The target was a DsrE family protein from Saccharophagus degradans.

Target sequence: MKWAVSLLLFISIGAWADSFKVVYHVNEPEKVKLLISSVEELLNVTPDSIIEVVVHGPGIIRLSKSDSGSSDVKALINRGVKVGACSISMLKRGLNPRLMVNGVVQLEQGGVFRVLELQKLGYYYIKI

Starting binder sequence: SKYAKEQKKLIKKNKNYIIKALESQKDDKEAKKVLKLFKRAMKKGMSDKDADRLFYILQKFLPD

Computed backbone of the complex, before any changes:
Amino acid sequence: MKWAVSLLLFISIGAWADSFKVVYHVNEPEKVKLLISSVEELLNVTPDSIIEVVVHGPGIIRLSKSDSGSSDVKALINRGVKVGACSISMLKRGLNPRLMVNGVVQLEQGGVFRVLELQKLGYYYIKI
Amino acid sequence: SKYAKEQKKLIKKNKNYIIKALESQKDDKEAKKVLKLFKRAMKKGMSDKDADRLFYILQKFLPD
Repeated sequence: MKWAVSLLLFISIGAWADSFKVVYHVNEPEKVKLLISSVEELLNVTPDSIIEVVVHGPGIIRLSKSDSGSSDVKALINRGVKVGACSISMLKRGLNPRLMVNGVVQLEQGGVFRVLELQKLGYYYIKI
Repeated sequence: SKYAKEQKKLIKKNKNYIIKALESQKDDKEAKKVLKLFKRAMKKGMSDKDADRLFYILQKFLPD
């Protein structure tokens, strides 16, 4: 009887490990396309994963409606990915919130601090 | 401008950070002038023109 209970607990742990909580962090504009494809690949393998993207620094220009990659950003948001832009980076680069892809969230606490909050909540951290 | 509402919101929510960033540049004459104007705008309210002007000017003084 003790071994049957242990086996059930072990099976439950195994099923639980098939989804992840992940924060992807990028600051370089030229790496945003790689970030998007990396997130898409993770969701294709683990569709129940909880994913947040934090963009700060110059990379936020890739989150604007006028960017050539804006439809890919929108597609991530439509798949349930939370895409956040650092508010200070937006101010520094003159990017008004209305110019951002619909659904991009302004990170009022800043991009770096958002990453730290998520790590405290048990998110895996991937720097692209 | 037509962007003034969202610009005011972004500027106001980052008020303390903006003040701190400008204060860290105490040797820059322009930063001192911008800080004085910014504090006045926060106290008295920000017109659409103020918001457009500040959104442009602050870019120069904020770190990346």

Every structure and binding outcome here came from computation rather than experiment.

The first variant replaced Q with R at binder position 59 and D with N at position 64, and it ranked worse than the starting design. Q59, in helix 3, had rested against target K92 and G94 and made a backbone hydrogen bond to K92, while the terminal D64 had formed a salt bridge with target R93. The variant could not be placed reliably on the target. Adding positive charge and removing negative charge beside these basic residues may have been unfavorable, but the effects could not be separated.

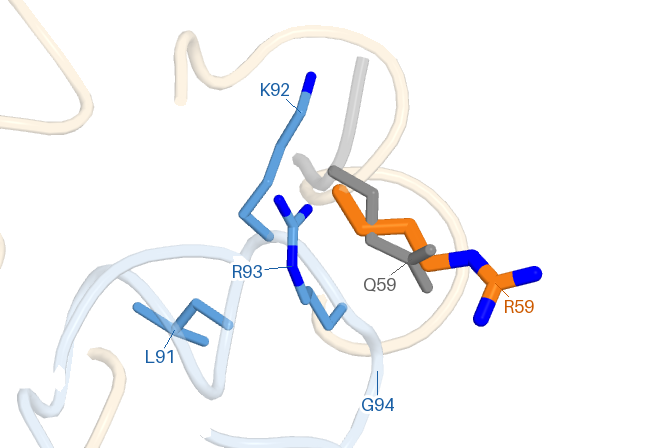
Q to R at binder position 59 near target K92, R93 and G94, with the old side chain gray, the new one orange and target residues blue. These views use one predicted model apiece and draw its polar contacts as dashes; the text follows the consensus of the predictions, so the two can differ.

Replacing F with L at position 55 also ranked lower. The F55 ring in helix 3 had lain across target L91, G94, L95 and N96, and with leucine the binding mode became uncertain. This stretch probably suited a broad, flat side chain better than a smaller, branched one.

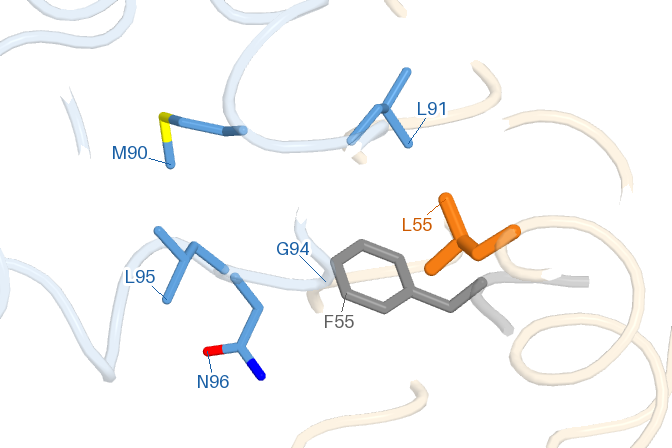
F to L at binder position 55, with target L91, G94, L95 and N96.

Q to N at position 7, in helix 1, was predicted to improve binding and became the working design. Q7 had only grazed target N96, whereas N7 formed a hydrogen bond with it. The shorter side chain apparently held its amide at a more suitable distance, outweighing the loss of contact between binder L10 and target P97.

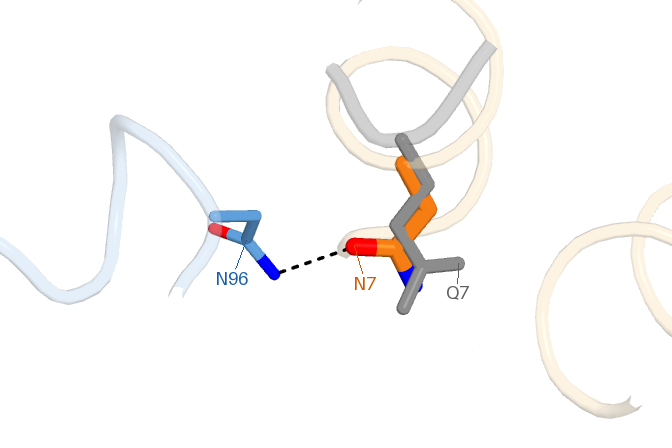
Q to N at binder position 7, with target N96.

With E changed to L at position 6, the next variant scored below the working design. E6, in helix 1, had touched target N96, P97 and R98 and formed a salt bridge with R98. L6 reached only R98 and had no charge to offer it, suggesting that a hydrophobic group fitted this largely polar patch less well.

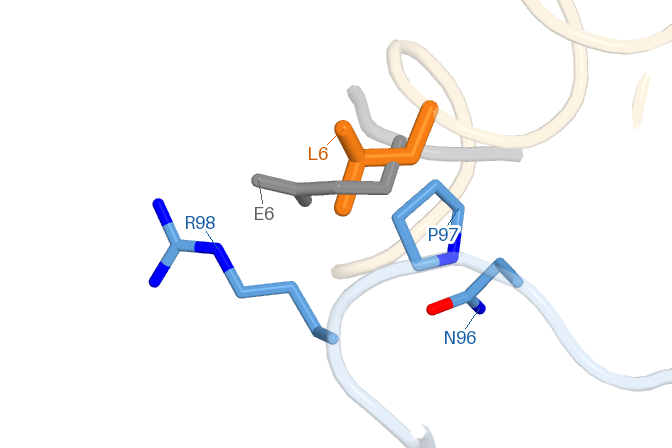
E to L at binder position 6, with target N96, P97 and R98.

F to Y at position 55, combined with Q to R at position 59, ranked far worse. No dependable complex emerged to compare with the old contacts along target L91 to N96. Tyrosine added a hydroxyl to a ring that had been in close contact with the target, and arginine again brought positive charge near target K92. Either could have been responsible.

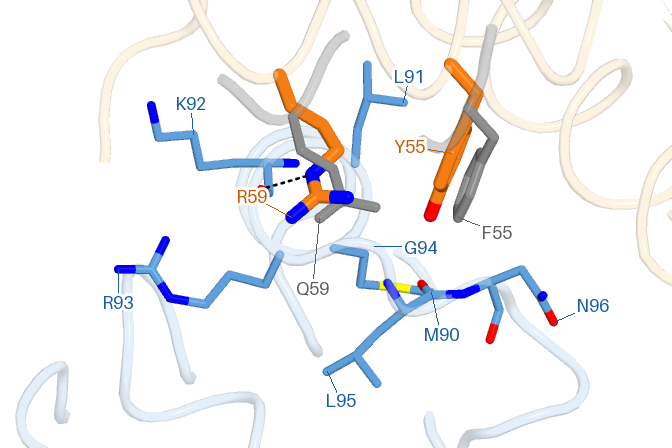
F to Y at binder position 55 and Q to R at 59, with target M90 through N96.

Changing Y to E at position 3 and F to W at position 55 was predicted to impair binding. Y3, in the N-terminal loop, had leaned on target N96, R98 and L99. E3 gave up L99 but gained a backbone hydrogen bond to N96 and a salt bridge with R98, while W55 touched the same target residues as F55. Elsewhere in the binder, K2 came against R98, E6 lost its salt bridge, and N14 lost contact with target L91. The new charge pair may therefore only have displaced an existing one.

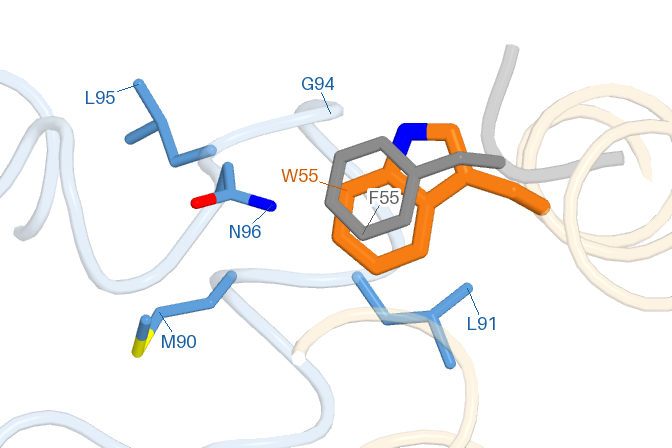
F to W at binder position 55, with target M90, L91, G94, L95 and N96.

A variant with L to N at position 62 and D to E at position 64 ranked far lower, and its position on the target was unresolved. In the C-terminal loop, L62 had nestled against target L91 and K92, with a backbone hydrogen bond to K92, and D64 had paired with target R93. Since glutamate preserved the charge, losing the hydrophobic leucine seemed the likelier cause, although it was not tested alone.

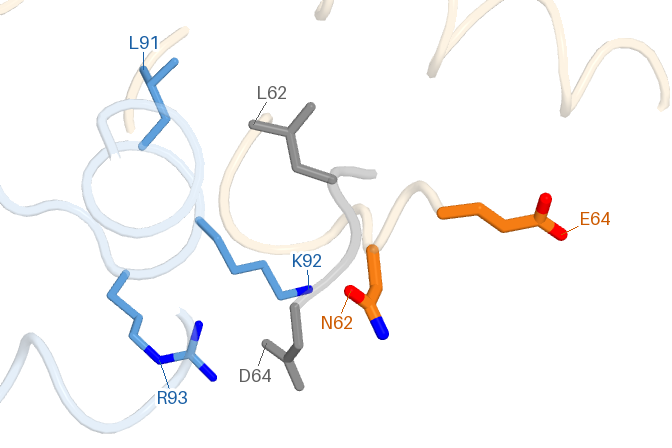
L to N at binder position 62 and D to E at 64, overlaid on the earlier design's pose with target L91, K92 and R93.

I to F at position 11 scored far below the working design. I11, in helix 1, had made only marginal contact with target L91, and the larger ring left no trustworthy pose. It may have crowded the interface or disturbed the binder's own packing.

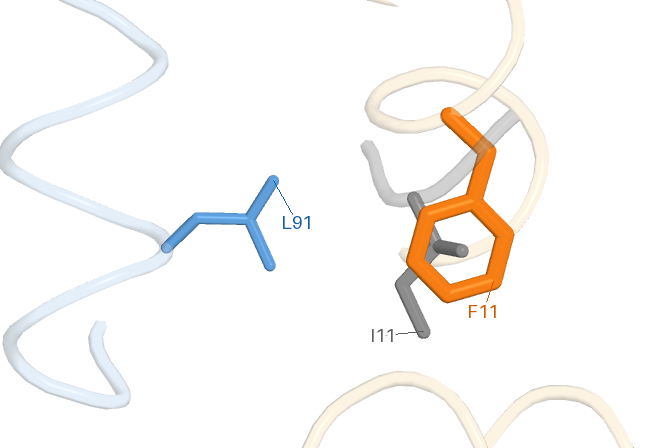
I to F at binder position 11, with target L91.

L to F at position 10, together with D to N at position 64, ranked far better, and both replacements entered the working design. L10, in helix 1, had touched target S87, M90 and L91. F10 kept those contacts and extended to N96, P97 and Q106, as though filling a hollow that leucine had only partly occupied. N64 exchanged the salt bridge with target R93 for a hydrogen bond, and binder P63 settled against target I88. Lost along the way were the contacts of binder Y3 with N96 and binder N14 with I88, and the salt bridge from binder E6 to R98. The ring's wider reach was a plausible source of the gain, but the credit belonged to the pair.

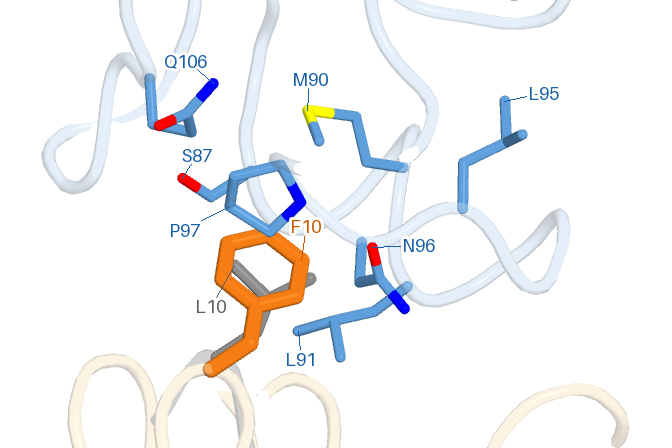
L to F at binder position 10, with target S87, M90, L91, N96, P97 and Q106.

Replacing K with R at both positions 13 and 32 ranked higher, and the pair was carried forward. In helix 1, R13 kept the contact and salt bridge that K13 had made with target E108, and its guanidinium group may have engaged the carboxylate more favorably. Position 32, in helix 2, had no consistent target contact before or after. Binder N64 also gained a backbone hydrogen bond to target R93. Neither replacement was examined separately.

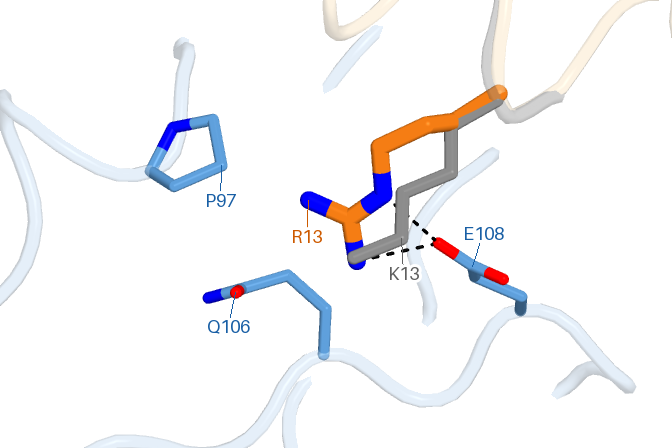
K to R at binder position 13, with target P97, Q106 and E108.

Reverting N to D at position 64 scored below the working design. D64 restored the salt bridge with target R93 but lost the hydrogen bonds made by N64, including the backbone one. In this setting the neutral amide was preferred, perhaps because it fitted more precisely than an exposed charge pair. This suggested that N64 had contributed to the earlier gain alongside F10.

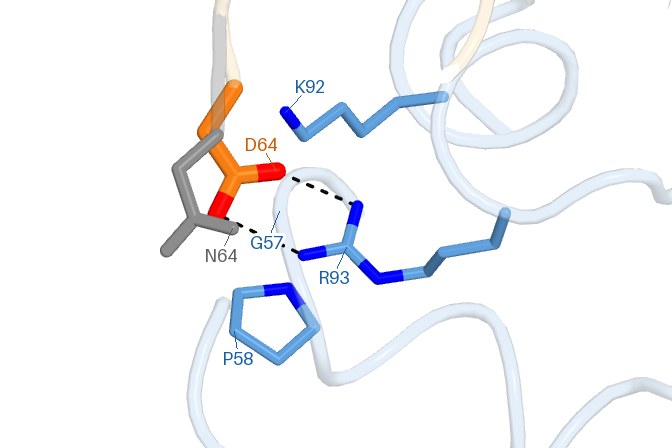
N to D at binder position 64, with target G57, P58, K92 and R93.

N to L at position 14 was predicted to impair binding severely. N14, in helix 1, had sat against target L91, yet the variant had no well-defined placement. A hydrophobic neighbor was evidently not enough to favor leucine, and the site may have needed a compact, polar side chain.

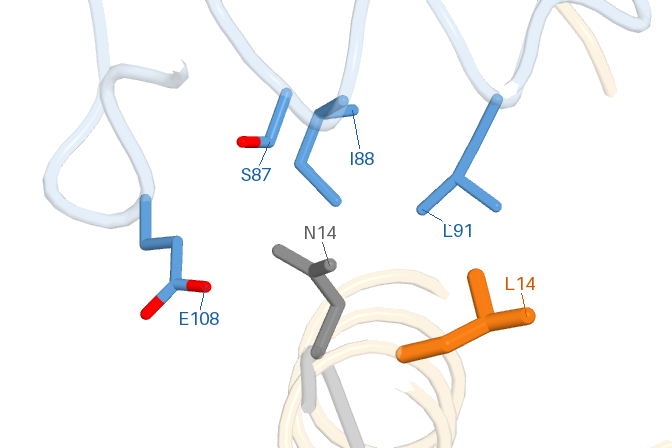
N to L at binder position 14, overlaid on the earlier design's pose with target S87, I88, L91 and E108.

I to F at position 11, now made in the updated working design, again ranked far worse. As before, I11 had only brushed target L91, and F11 gave no reliable complex. The intervening replacements had apparently made no room for a ring here.

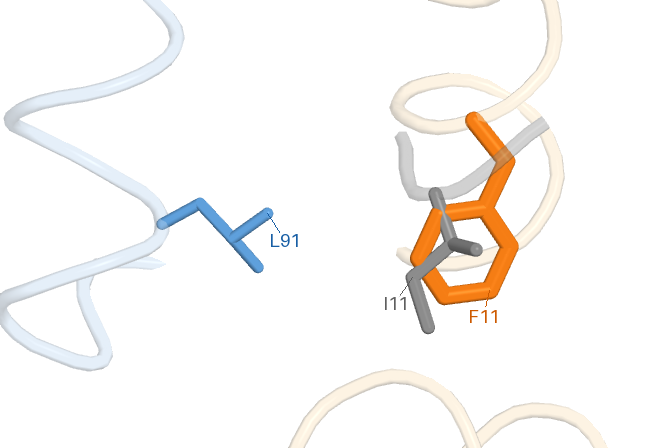
I to F at binder position 11 in the updated design, with target L91.

The variant carrying Y to L at position 3 and E to R at position 6 ranked far lower. Y3 had rested on target R98 and L99, and E6 on N96, P97 and R98. The new arrangement could not be modelled with confidence. Repulsion between binder R6 and target R98 was one possible cause, and removal of the tyrosine ring was another.

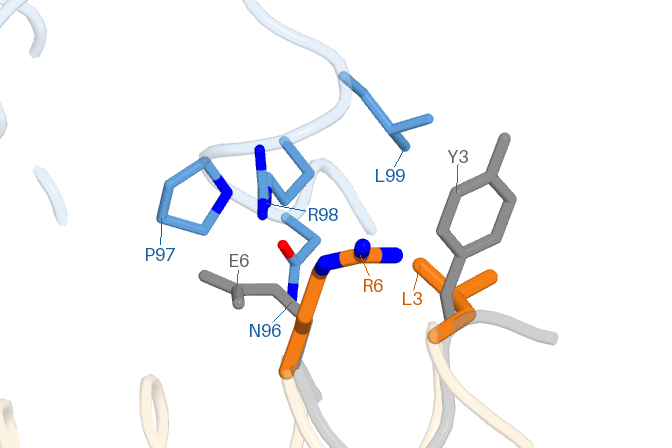
Y to L at binder position 3 and E to R at 6, with target N96, P97, R98 and L99.

On its own, E to F at position 6 scored far below the working design. F6 retained contact with target N96 and R98 but lost P97, a small change that did not explain so large a drop. E6 had already lost its salt bridge by this stage. Taken with the leucine result, this suggested a preference for a polar or acidic group near R98 even without a direct charge pair.

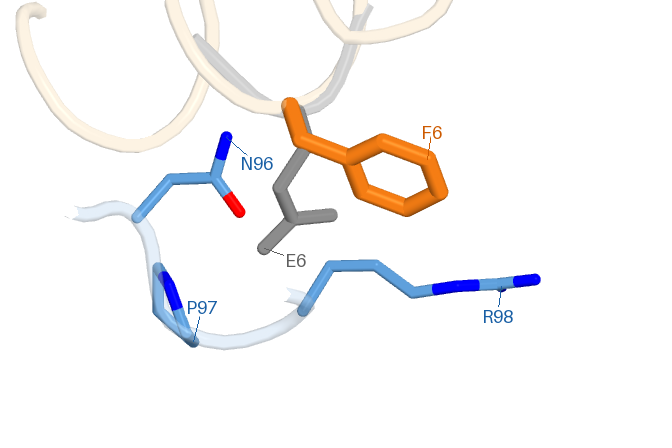
E to F at binder position 6, with target N96, P97 and R98.

Y to P at position 17 was predicted to improve binding and joined the working design. Like Y17, P17 lay against target I88. Binder N14 gained a hydrogen bond to target S87 and binder N64 reached target P58, while binder F55 lost touch with target L95. Proline often disrupts helices, but here its compact ring or a local bend in helix 1 may have let the binder seat more favorably.

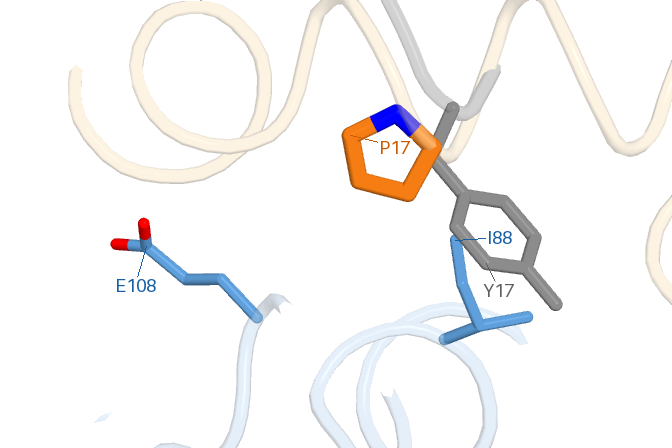
Y to P at binder position 17, with target I88 and E108.

Y to K at position 3 with Q to K at position 59 ranked far worse. K3 lost the tyrosine's contacts with target R98 and L99 and only skimmed N96. K59 kept its contact and backbone hydrogen bond with target K92 but left G94. Binder K2 moved against the like-charged R98, and binder N64 lost target P58. Reduced packing and added positive charge near a basic surface probably both mattered.

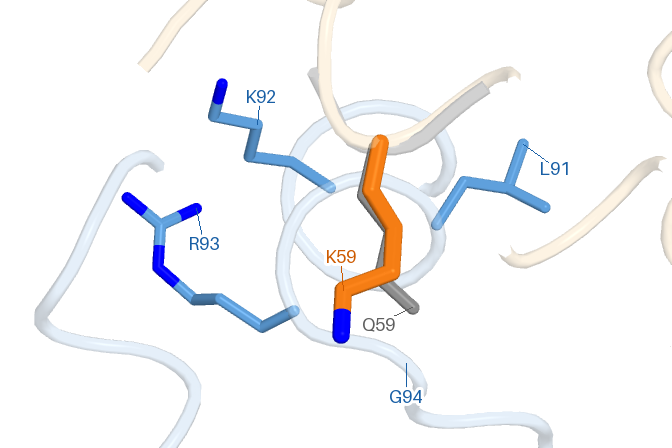
Q to K at binder position 59, with target L91, K92, R93 and G94.

The best design overall was the working design that had gained P17, which also carried N7, F10, R13, R32 and N64. It ranked far better than the start, and its interface was predicted with confidence.

Final binder sequence: SKYAKENKKFIKRNKNPIIKALESQKDDKEARKVLKLFKRAMKKGMSDKDADRLFYILQKFLPN

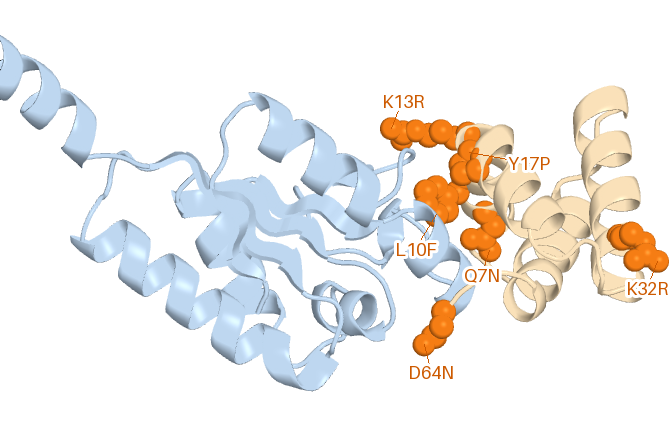
The final complex, with the target pale blue, the binder pale orange and side chains that differ from the start as orange spheres.

The predictions favored a binder that surrounded target L91 with hydrophobic side chains: F10, reaching from S87 and M90 to P97 and Q106, along with I18, F55 and L62. Binder P17 and P63 covered target I88, and Y3 covered R98 and L99. Around these, the favored groups were short amides, with binder N7 bonding to target N96, N14 to S87 and N64 to R93. Binder Q59 held a backbone hydrogen bond to target K92, R13 paired with target E108, and acidic E6 lay beside target R98.

The predictions disfavored hydrophobic replacements at binder positions 6 and 14, a ring at 11, leucine at 55 and aspartate at 64. Every variant that added positive charge at 3, 6 or 59, near target K92, R93 or R98, also ranked lower, though each carried a second replacement.